The binder covers a largely hydrophobic patch of β-sheet on an M24 family metallopeptidase from Lactobacillus, together with the exposed edge of one strand and the neighboring loops. All structures here are modelled, and every effect on binding is a computed judgment of the predicted interface, not a measurement.

Target sequence: MSFPLIVQAGESAARVSGLPSQKGVQAGDMVIFDLGIMKDGYASDVSRTVALGEISPAKWEIYETVWLAQETAARAARPGMTAGELDQVARGVIEEAGYGQYFTHRLGHGIGMQVHEPVNLEPGSKQKLEAGMCFSIEPGIYLPGVGGVRIEDCGWLGEDGFHPFTKTRKDLLLL

Starting binder: RRTISRAALVRLVIEYLGVLDDDYDIDDLKIEEVPDEDYDEDTSTFDVKKPDGEVLVRVNLTIVN

Modelled complex:
Amino acid sequence: MSFPLIVQAGESAARVSGLPSQKGVQAGDMVIFDLGIMKDGYASDVSRTVALGEISPAKWEIYETVWLAQETAARAARPGMTAGELDQVARGVIEEAGYGQYFTHRLGHGIGMQVHEPVNLEPGSKQKLEAGMCFSIEPGIYLPGVGGVRIEDCGWLGEDGFHPFTKTRKDLLLL
Amino acid sequence: RRTISRAALVRLVIEYLGVLDDDYDIDDLKIEEVPDEDYDEDTSTFDVKKPDGEVLVRVNLTIVN
Repeated sequence: MSFPLIVQAGESAARVSGLPSQKGVQAGDMVIFDLGIMKDGYASDVSRTVALGEISPAKWEIYETVWLAQETAARAARPGMTAGELDQVARGVIEEAGYGQYFTHRLGHGIGMQVHEPVNLEPGSKQKLEAGMCFSIEPGIYLPGVGGVRIEDCGWLGEDGFHPFTKTRKDLLLL
Repeated sequence: RRTISRAALVRLVIEYLGVLDDDYDIDDLKIEEVPDEDYDEDTSTFDVKKPDGEVLVRVNLTIVN
């Protein structure tokens, strides 16, 4: 079968009236990228936020706050902490900057084969973190009318701390 | 510069972030938008695929303003 043109019946009218017009990304936009990297039958997640053109001081501030929160939690993670204590490390950075109400989700979650996710990095969790656990660290600030940022690494917890699976840069990419 | 298409942004970001194995050049891959079951004008999903159709990276982008 020729597959050129599922569009043959009535498509001329659709093409004329409906020029492909998905809006592009415009100067000033922040864009959150969630990447599912597929390897050997499973995905691993990375989130990064980029911006097009110059961005306002407010957008810079939420970006830097999320970046600091993510790095601070990643550096603090150790076996023996509770999941709630680790969540509070990142959440505390965001709260101290004044954005606590805009960090509207848990810090992260366990990563395993597709069967289950045993740990939630969420406020108040008493679950102890143990060496060998894998989880995400993904703080975010979502400030309506201004923008949003999420920075996520996934990694494993060793005796010496959190080891991200990828070393993707986290500074703001301006295009 | 006022706008960039979402597909072009996906290419730049994937290349910049270095998430592909060294064995792949982004120019040899296909970046294909995946139809969204639930329309949301600020969100798009793309597959970054080998010529044989194997998906290497699934990309969800969200414009946030």

The binder's third strand pairs with the target backbone from Met30 to Met38. Its first helix lies across the sheet, where binder Leu9 and Val13 meet target Phe33, and its N-terminal loop hydrogen-bonds to target Val25 and Ala27. Each mutant is made from, and compared with, the best design so far, called the reference.

Changing valine 13 to alanine and tyrosine 16 to lysine is predicted to diminish binding sharply. In the helix, Ala13 keeps target Phe33 but loses Val50, while Lys16 keeps target Leu173 but lacks the tyrosine's hydrogen bond to Arg169. The binder adopts a different pose, perhaps because alanine underfills the hydrophobic patch.

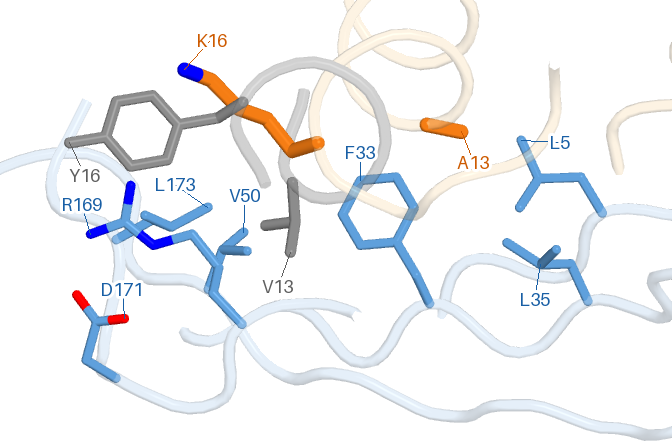
Binder Ala13 and Lys16 near target Phe33, Val50, Arg169 and Leu173, with old side chains gray, new ones orange and target residues blue. Only one of the repeated predictions is pictured each time, with dashes for its possible hydrogen bonds; a bond that most other predictions lack is treated as absent in the text.

A mutant with valine 13 to alanine and glutamate 33 to glutamine ranks far worse. Binder position 33, in the first strand, has no persistent target contact in either form. Ala13 again trades target Val50 for Leu5 in an altered pose, making this shared edit the likelier cause.

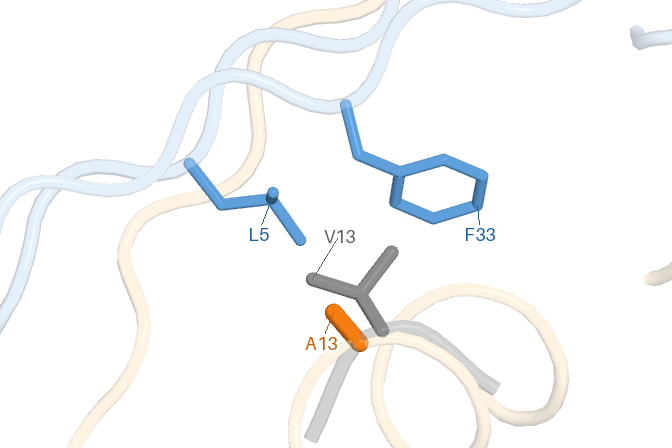
Valine 13 to alanine near target Leu5 and Phe33, with the old binder overlaid on the new pose.

Leucine 9 to serine with valine 13 to glutamine is predicted to be strongly deleterious. Between them, the original helix side chains cover target Val25, Val31, Phe33, Val50 and Leu175. With both polar, the model cannot place the binder reliably, plausibly because the helix has lost its hydrophobic face.

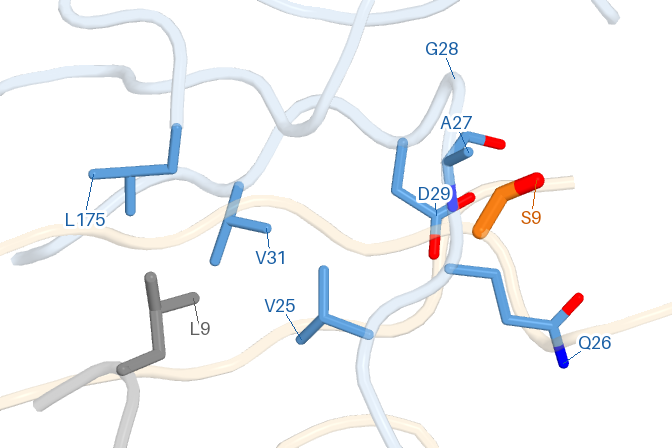
Leucine 9 to serine near target Val25, Val31 and Leu175, with the mutant overlaid on the earlier pose.

Arginine 58 to alanine plus asparagine 60 to lysine is predicted to boost binding. These third-strand positions keep their backbone hydrogen bonds to target Gly36 and Asp34, respectively, and a few contacts elsewhere disappear. Lysine could complement the acidic Asp34, but no salt bridge appears, so the contacts leave the gain unexplained. Both edits enter the reference.

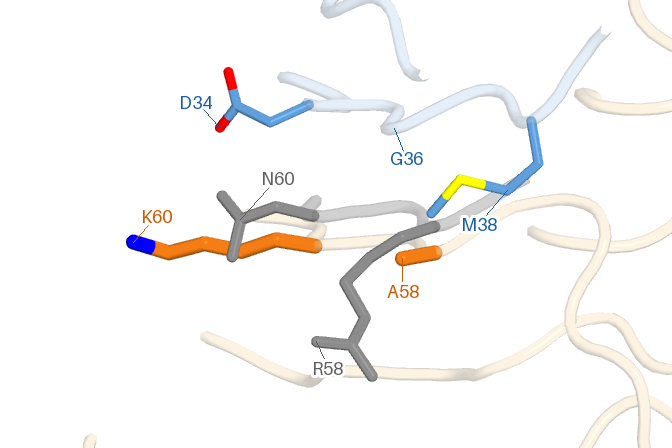
Arginine 58 to alanine and asparagine 60 to lysine beside target Asp34, Gly36 and Met38.

Together, arginine 2 to glutamine and leucine 9 to arginine are predicted to destabilize the complex severely. Gln2 loses the loop's hold on target Ala27, Leu52 and Leu175. Arg9 leaves target Val25, Val31 and Phe33 for Leu175, and the binder shifts. A charge is probably hard to bury among these nonpolar residues.

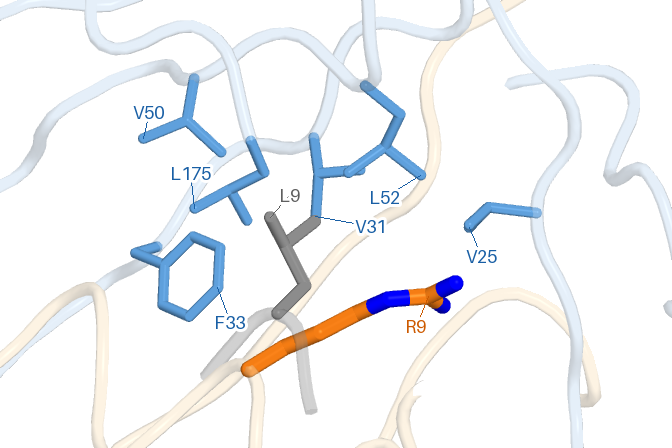
Leucine 9 to arginine near target Val25, Val31, Phe33 and Leu175.

Arginine 1 to serine with arginine 2 to leucine is predicted to be neutral. Ser1 gives up a hydrogen bond to target Gln26, and Leu2 one to the target Leu175 backbone. Leu2 still bonds to the target Ala27 backbone and touches Leu52, suggesting that neither terminal charge is essential.

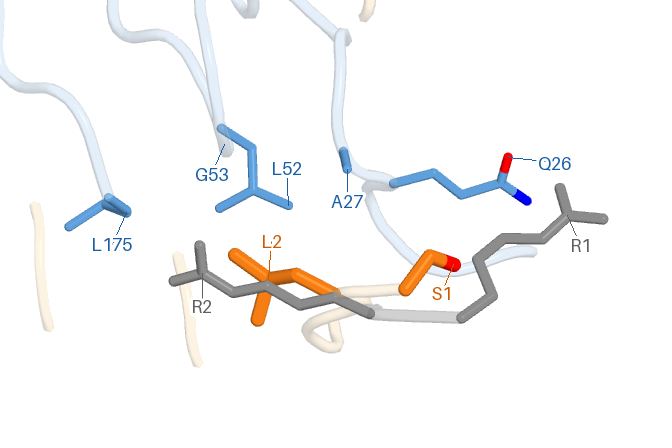
Arginine 1 to serine and arginine 2 to leucine near target Gln26, Ala27 and Leu52.

With isoleucine 4 to methionine and alanine 8 to glutamate, the ranking hardly moves. Met4, in the N-terminal loop, loses nonpolar contact with target Val25 but keeps the backbone bond to it and still reaches Leu52. Helix position 8 makes no lasting target contact before or after.

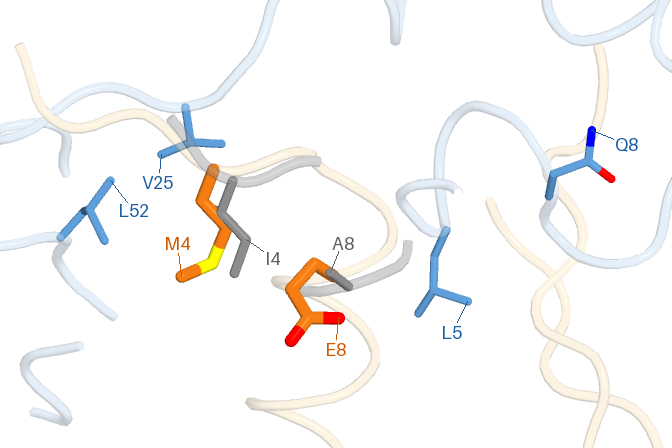
Isoleucine 4 to methionine and alanine 8 to glutamate, with target Leu5, Gln8, Val25 and Leu52.

Combining arginine 2 to leucine with valine 57 to isoleucine leaves predicted binding about unchanged. Leu2 again retains target Ala27 and Leu52. In the third strand, Ile57 rests against target Leu35 as the valine does, a conservative exchange of branched hydrophobic side chains.

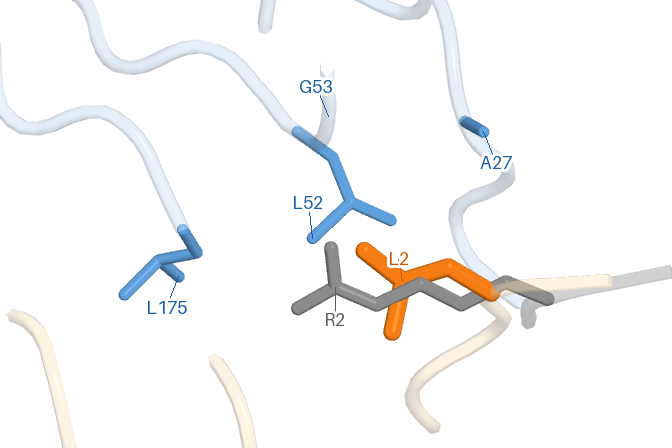
Arginine 2 to leucine near target Ala27, Leu52 and Leu175.

The mutant carrying leucine 61 to lysine and isoleucine 63 to lysine ranks much worse. The original third-strand side chains cover target Val31 and Phe33, and Val25 and Asp29, respectively. The lysines only graze target Met30, Ile32 and Phe33 as the binder shifts. Two charges on this mostly nonpolar face may be too costly, though their separate effects are unknown.

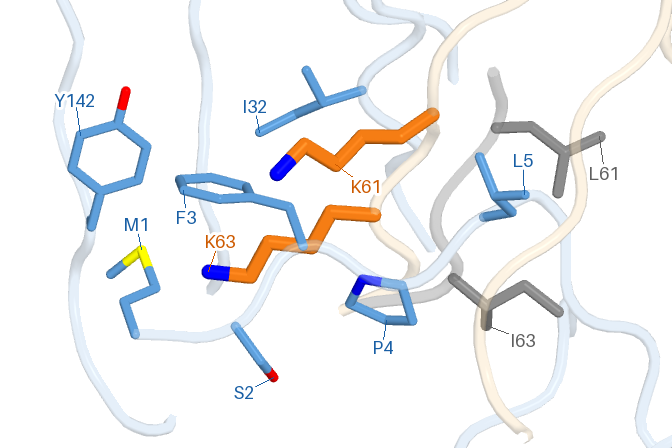
Leucine 61 to lysine and isoleucine 63 to lysine, with target Phe3, Leu5, Ile32 and Tyr142 and the old binder overlaid on the new pose.

Serine 5 to asparagine alongside valine 57 to isoleucine has no clear predicted effect. Asn5 loses a marginal loop contact with target Gly24. Ile57 now reaches target Ile37 as well as Leu35, but binder Leu17 loses target Thr168, so small gains and losses may cancel.

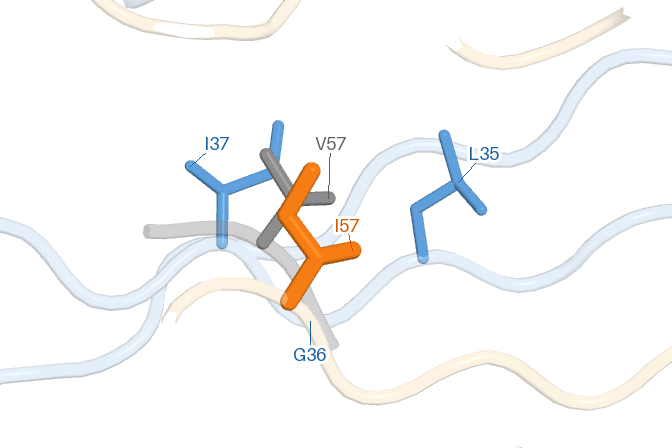
Valine 57 to isoleucine beside target Leu35, Gly36 and Ile37.

Valine 57 to isoleucine and leucine 61 to methionine rank level with the reference. Ile57 stays against target Leu35, and the flexible, nonpolar Met61 takes over the leucine's contacts with target Val31 and Phe33.

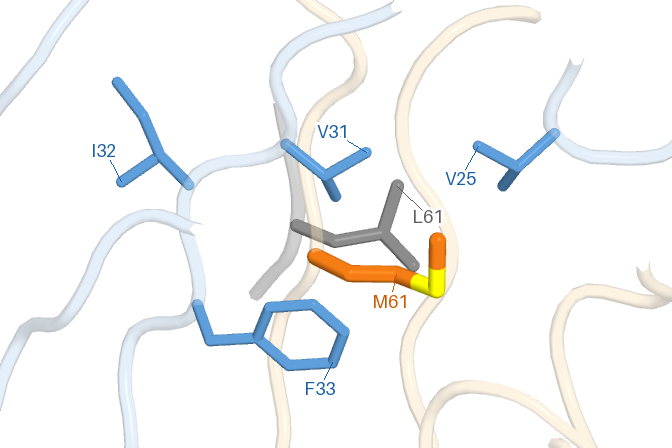
Leucine 61 to methionine near target Val25, Val31, Ile32 and Phe33.

Isoleucine 4 to tryptophan with valine 59 to tyrosine is predicted to diminish binding greatly. Trp4 still meets target Leu52, and Tyr59, in the third strand, still meets target Phe33 and Leu35. However, the pose shifts and binder Val13 loses target Val50. One or both rings may be too bulky.

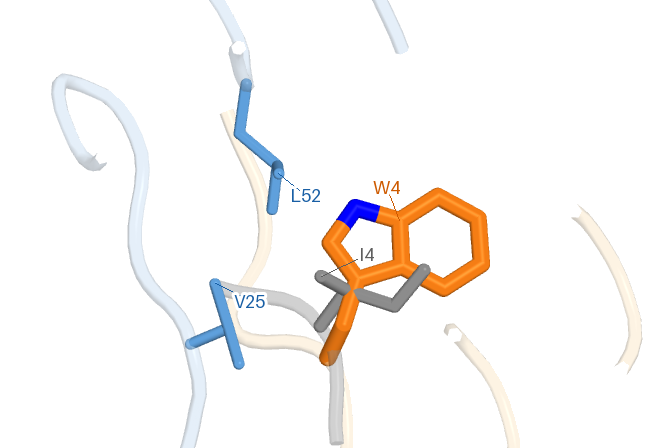
Isoleucine 4 to tryptophan near target Val25 and Leu52, with the old binder overlaid on the new pose.

Leucine 9 to tyrosine plus tyrosine 16 to lysine is predicted to stabilize the complex. Tyr9 keeps target Val25, Val31 and Phe33, extends to Val50, Leu52 and Leu175, and hydrogen-bonds to the backbone of Ala51 and Leu52. Its ring seems to fill the pocket while its hydroxyl finds polar partners. Lys16 gives up hydrogen bonds to target Arg169 and Asp171 but lies along Leu173 and Leu175. Neither edit is tested alone, and both join the reference.

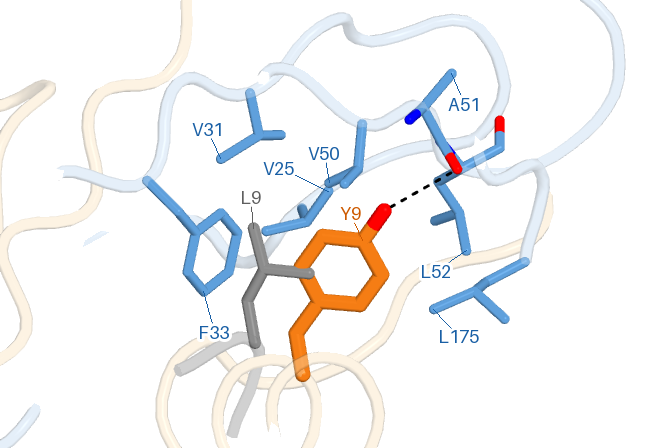
Leucine 9 to tyrosine among target Val25, Val31, Phe33, Val50, Ala51, Leu52 and Leu175.

Isoleucine 4 to methionine combined with tyrosine 9 to methionine ranks far worse. Met9 touches target Val7, Val25 and Phe33, losing the rest of the pocket and the hydroxyl's hydrogen bonds. Met4 keeps its backbone bond to target Val25 and contacts Leu52 and Leu175. Since Met4 is tolerated alongside Leu9, the loss may involve position 9 or the combination.

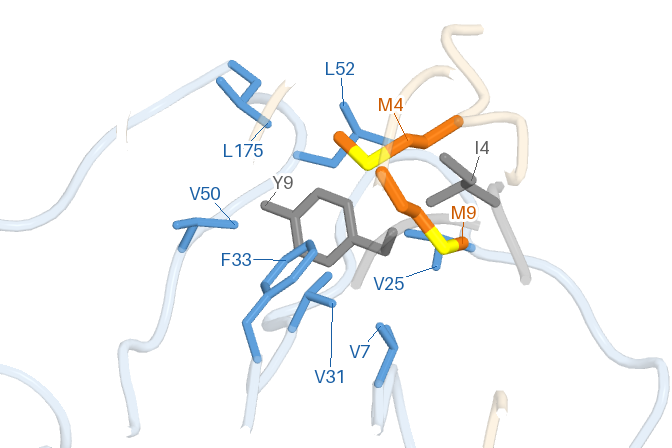
Isoleucine 4 to methionine and tyrosine 9 to methionine near target Val7, Val25, Phe33 and Leu52.

The helix edits glutamate 15 to aspartate and lysine 16 to arginine are predicted to be neutral. Position 15 has no stable target contact either way. Arg16 keeps target Leu173 and Leu175, and its nearness to the like-charged target Arg169 carries no evident net cost.

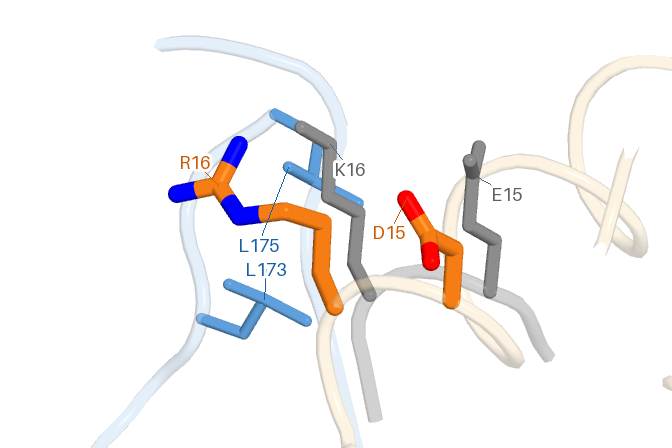
Glutamate 15 to aspartate and lysine 16 to arginine, with target Leu173 and Leu175.

A mutant with tyrosine 9 to methionine and aspartate 36 to serine ranks about the same. Loop position 36 makes no regular target contact. Met9 again lacks the hydrogen bonds, but here holds target Val31 and Leu175 along with Val25 and Phe33. Tyrosine therefore appears replaceable, and the earlier drop may depend on having both methionines.

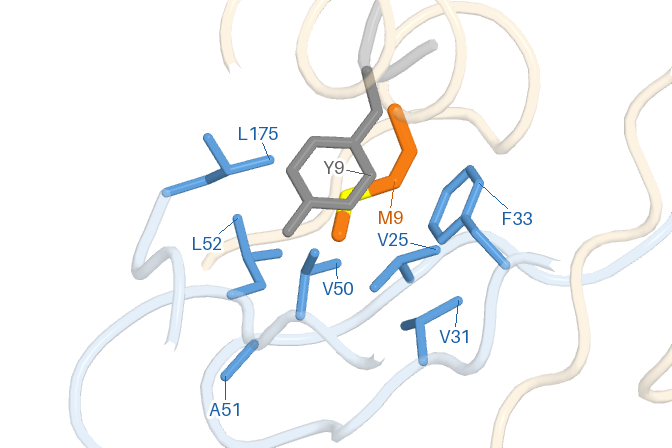
Tyrosine 9 to methionine among target Val25, Val31, Phe33 and Leu175.

Arginine 1 to lysine with leucine 61 to aspartate makes little predicted difference. Lys1 exchanges target Gln26 for Ala27, while Asp61 loses target Val31 but remains against Phe33. The contacts do not explain why a charge is tolerated here, but the result cautions against blaming Lys61 alone for the double-lysine outcome.

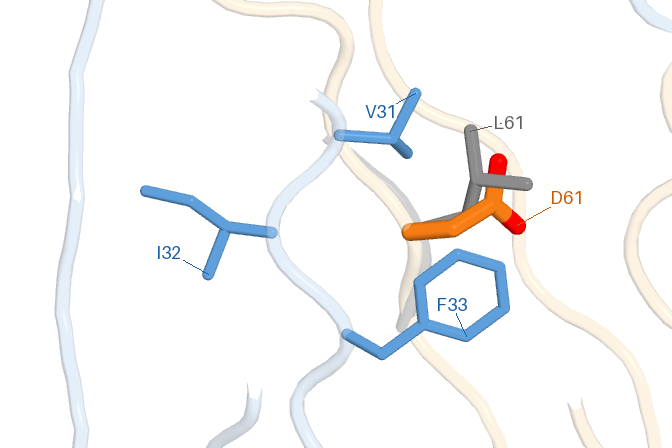
Leucine 61 to aspartate beside target Val31, Ile32 and Phe33.

The best design overall carries Tyr9, Lys16, Ala58 and Lys60. It ranks better than the start, with a confidently predicted interface.

Final binder: RRTISRAAYVRLVIEKLGVLDDDYDIDDLKIEEVPDEDYDEDTSTFDVKKPDGEVLVAVKLTIVN

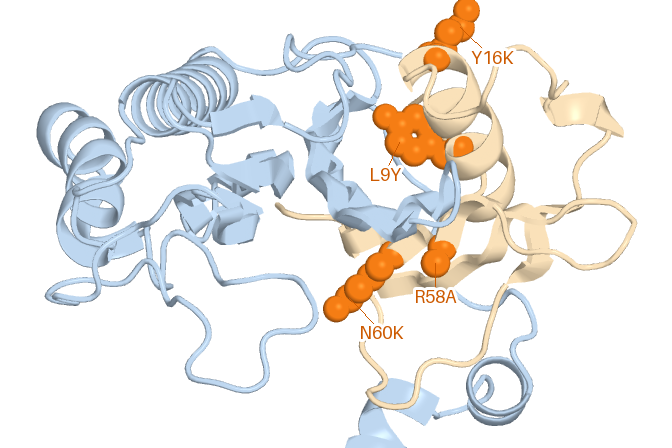
The final complex, with the target pale blue, the binder pale orange and side chains that differ from the start as orange spheres.

The predictions favor a binder that pairs a strand with target Met30 to Met38 and covers the hydrophobic patch around Phe33 with a helix. Binder position 9 suits a sizeable, uncharged side chain: tyrosine makes the most extensive contacts, while leucine and sometimes methionine also serve. Position 13 favors valine against target Phe33 and Val50, and position 16 accepts lysine or arginine along target Leu173 and Leu175.

On the binder's strand, the predictions favor Ala58 and Lys60 as a pair, with aliphatic residues at 57, 59 and 63; position 61 is more permissive. The N-terminal loop tolerates several substitutions that preserve its backbone bonds to target Val25 and Ala27. The changes to avoid, each seen only in combination, are alanine or glutamine at 13, serine or arginine at 9, lysines at both 61 and 63, large aromatics at both 4 and 59, and methionines at both 4 and 9.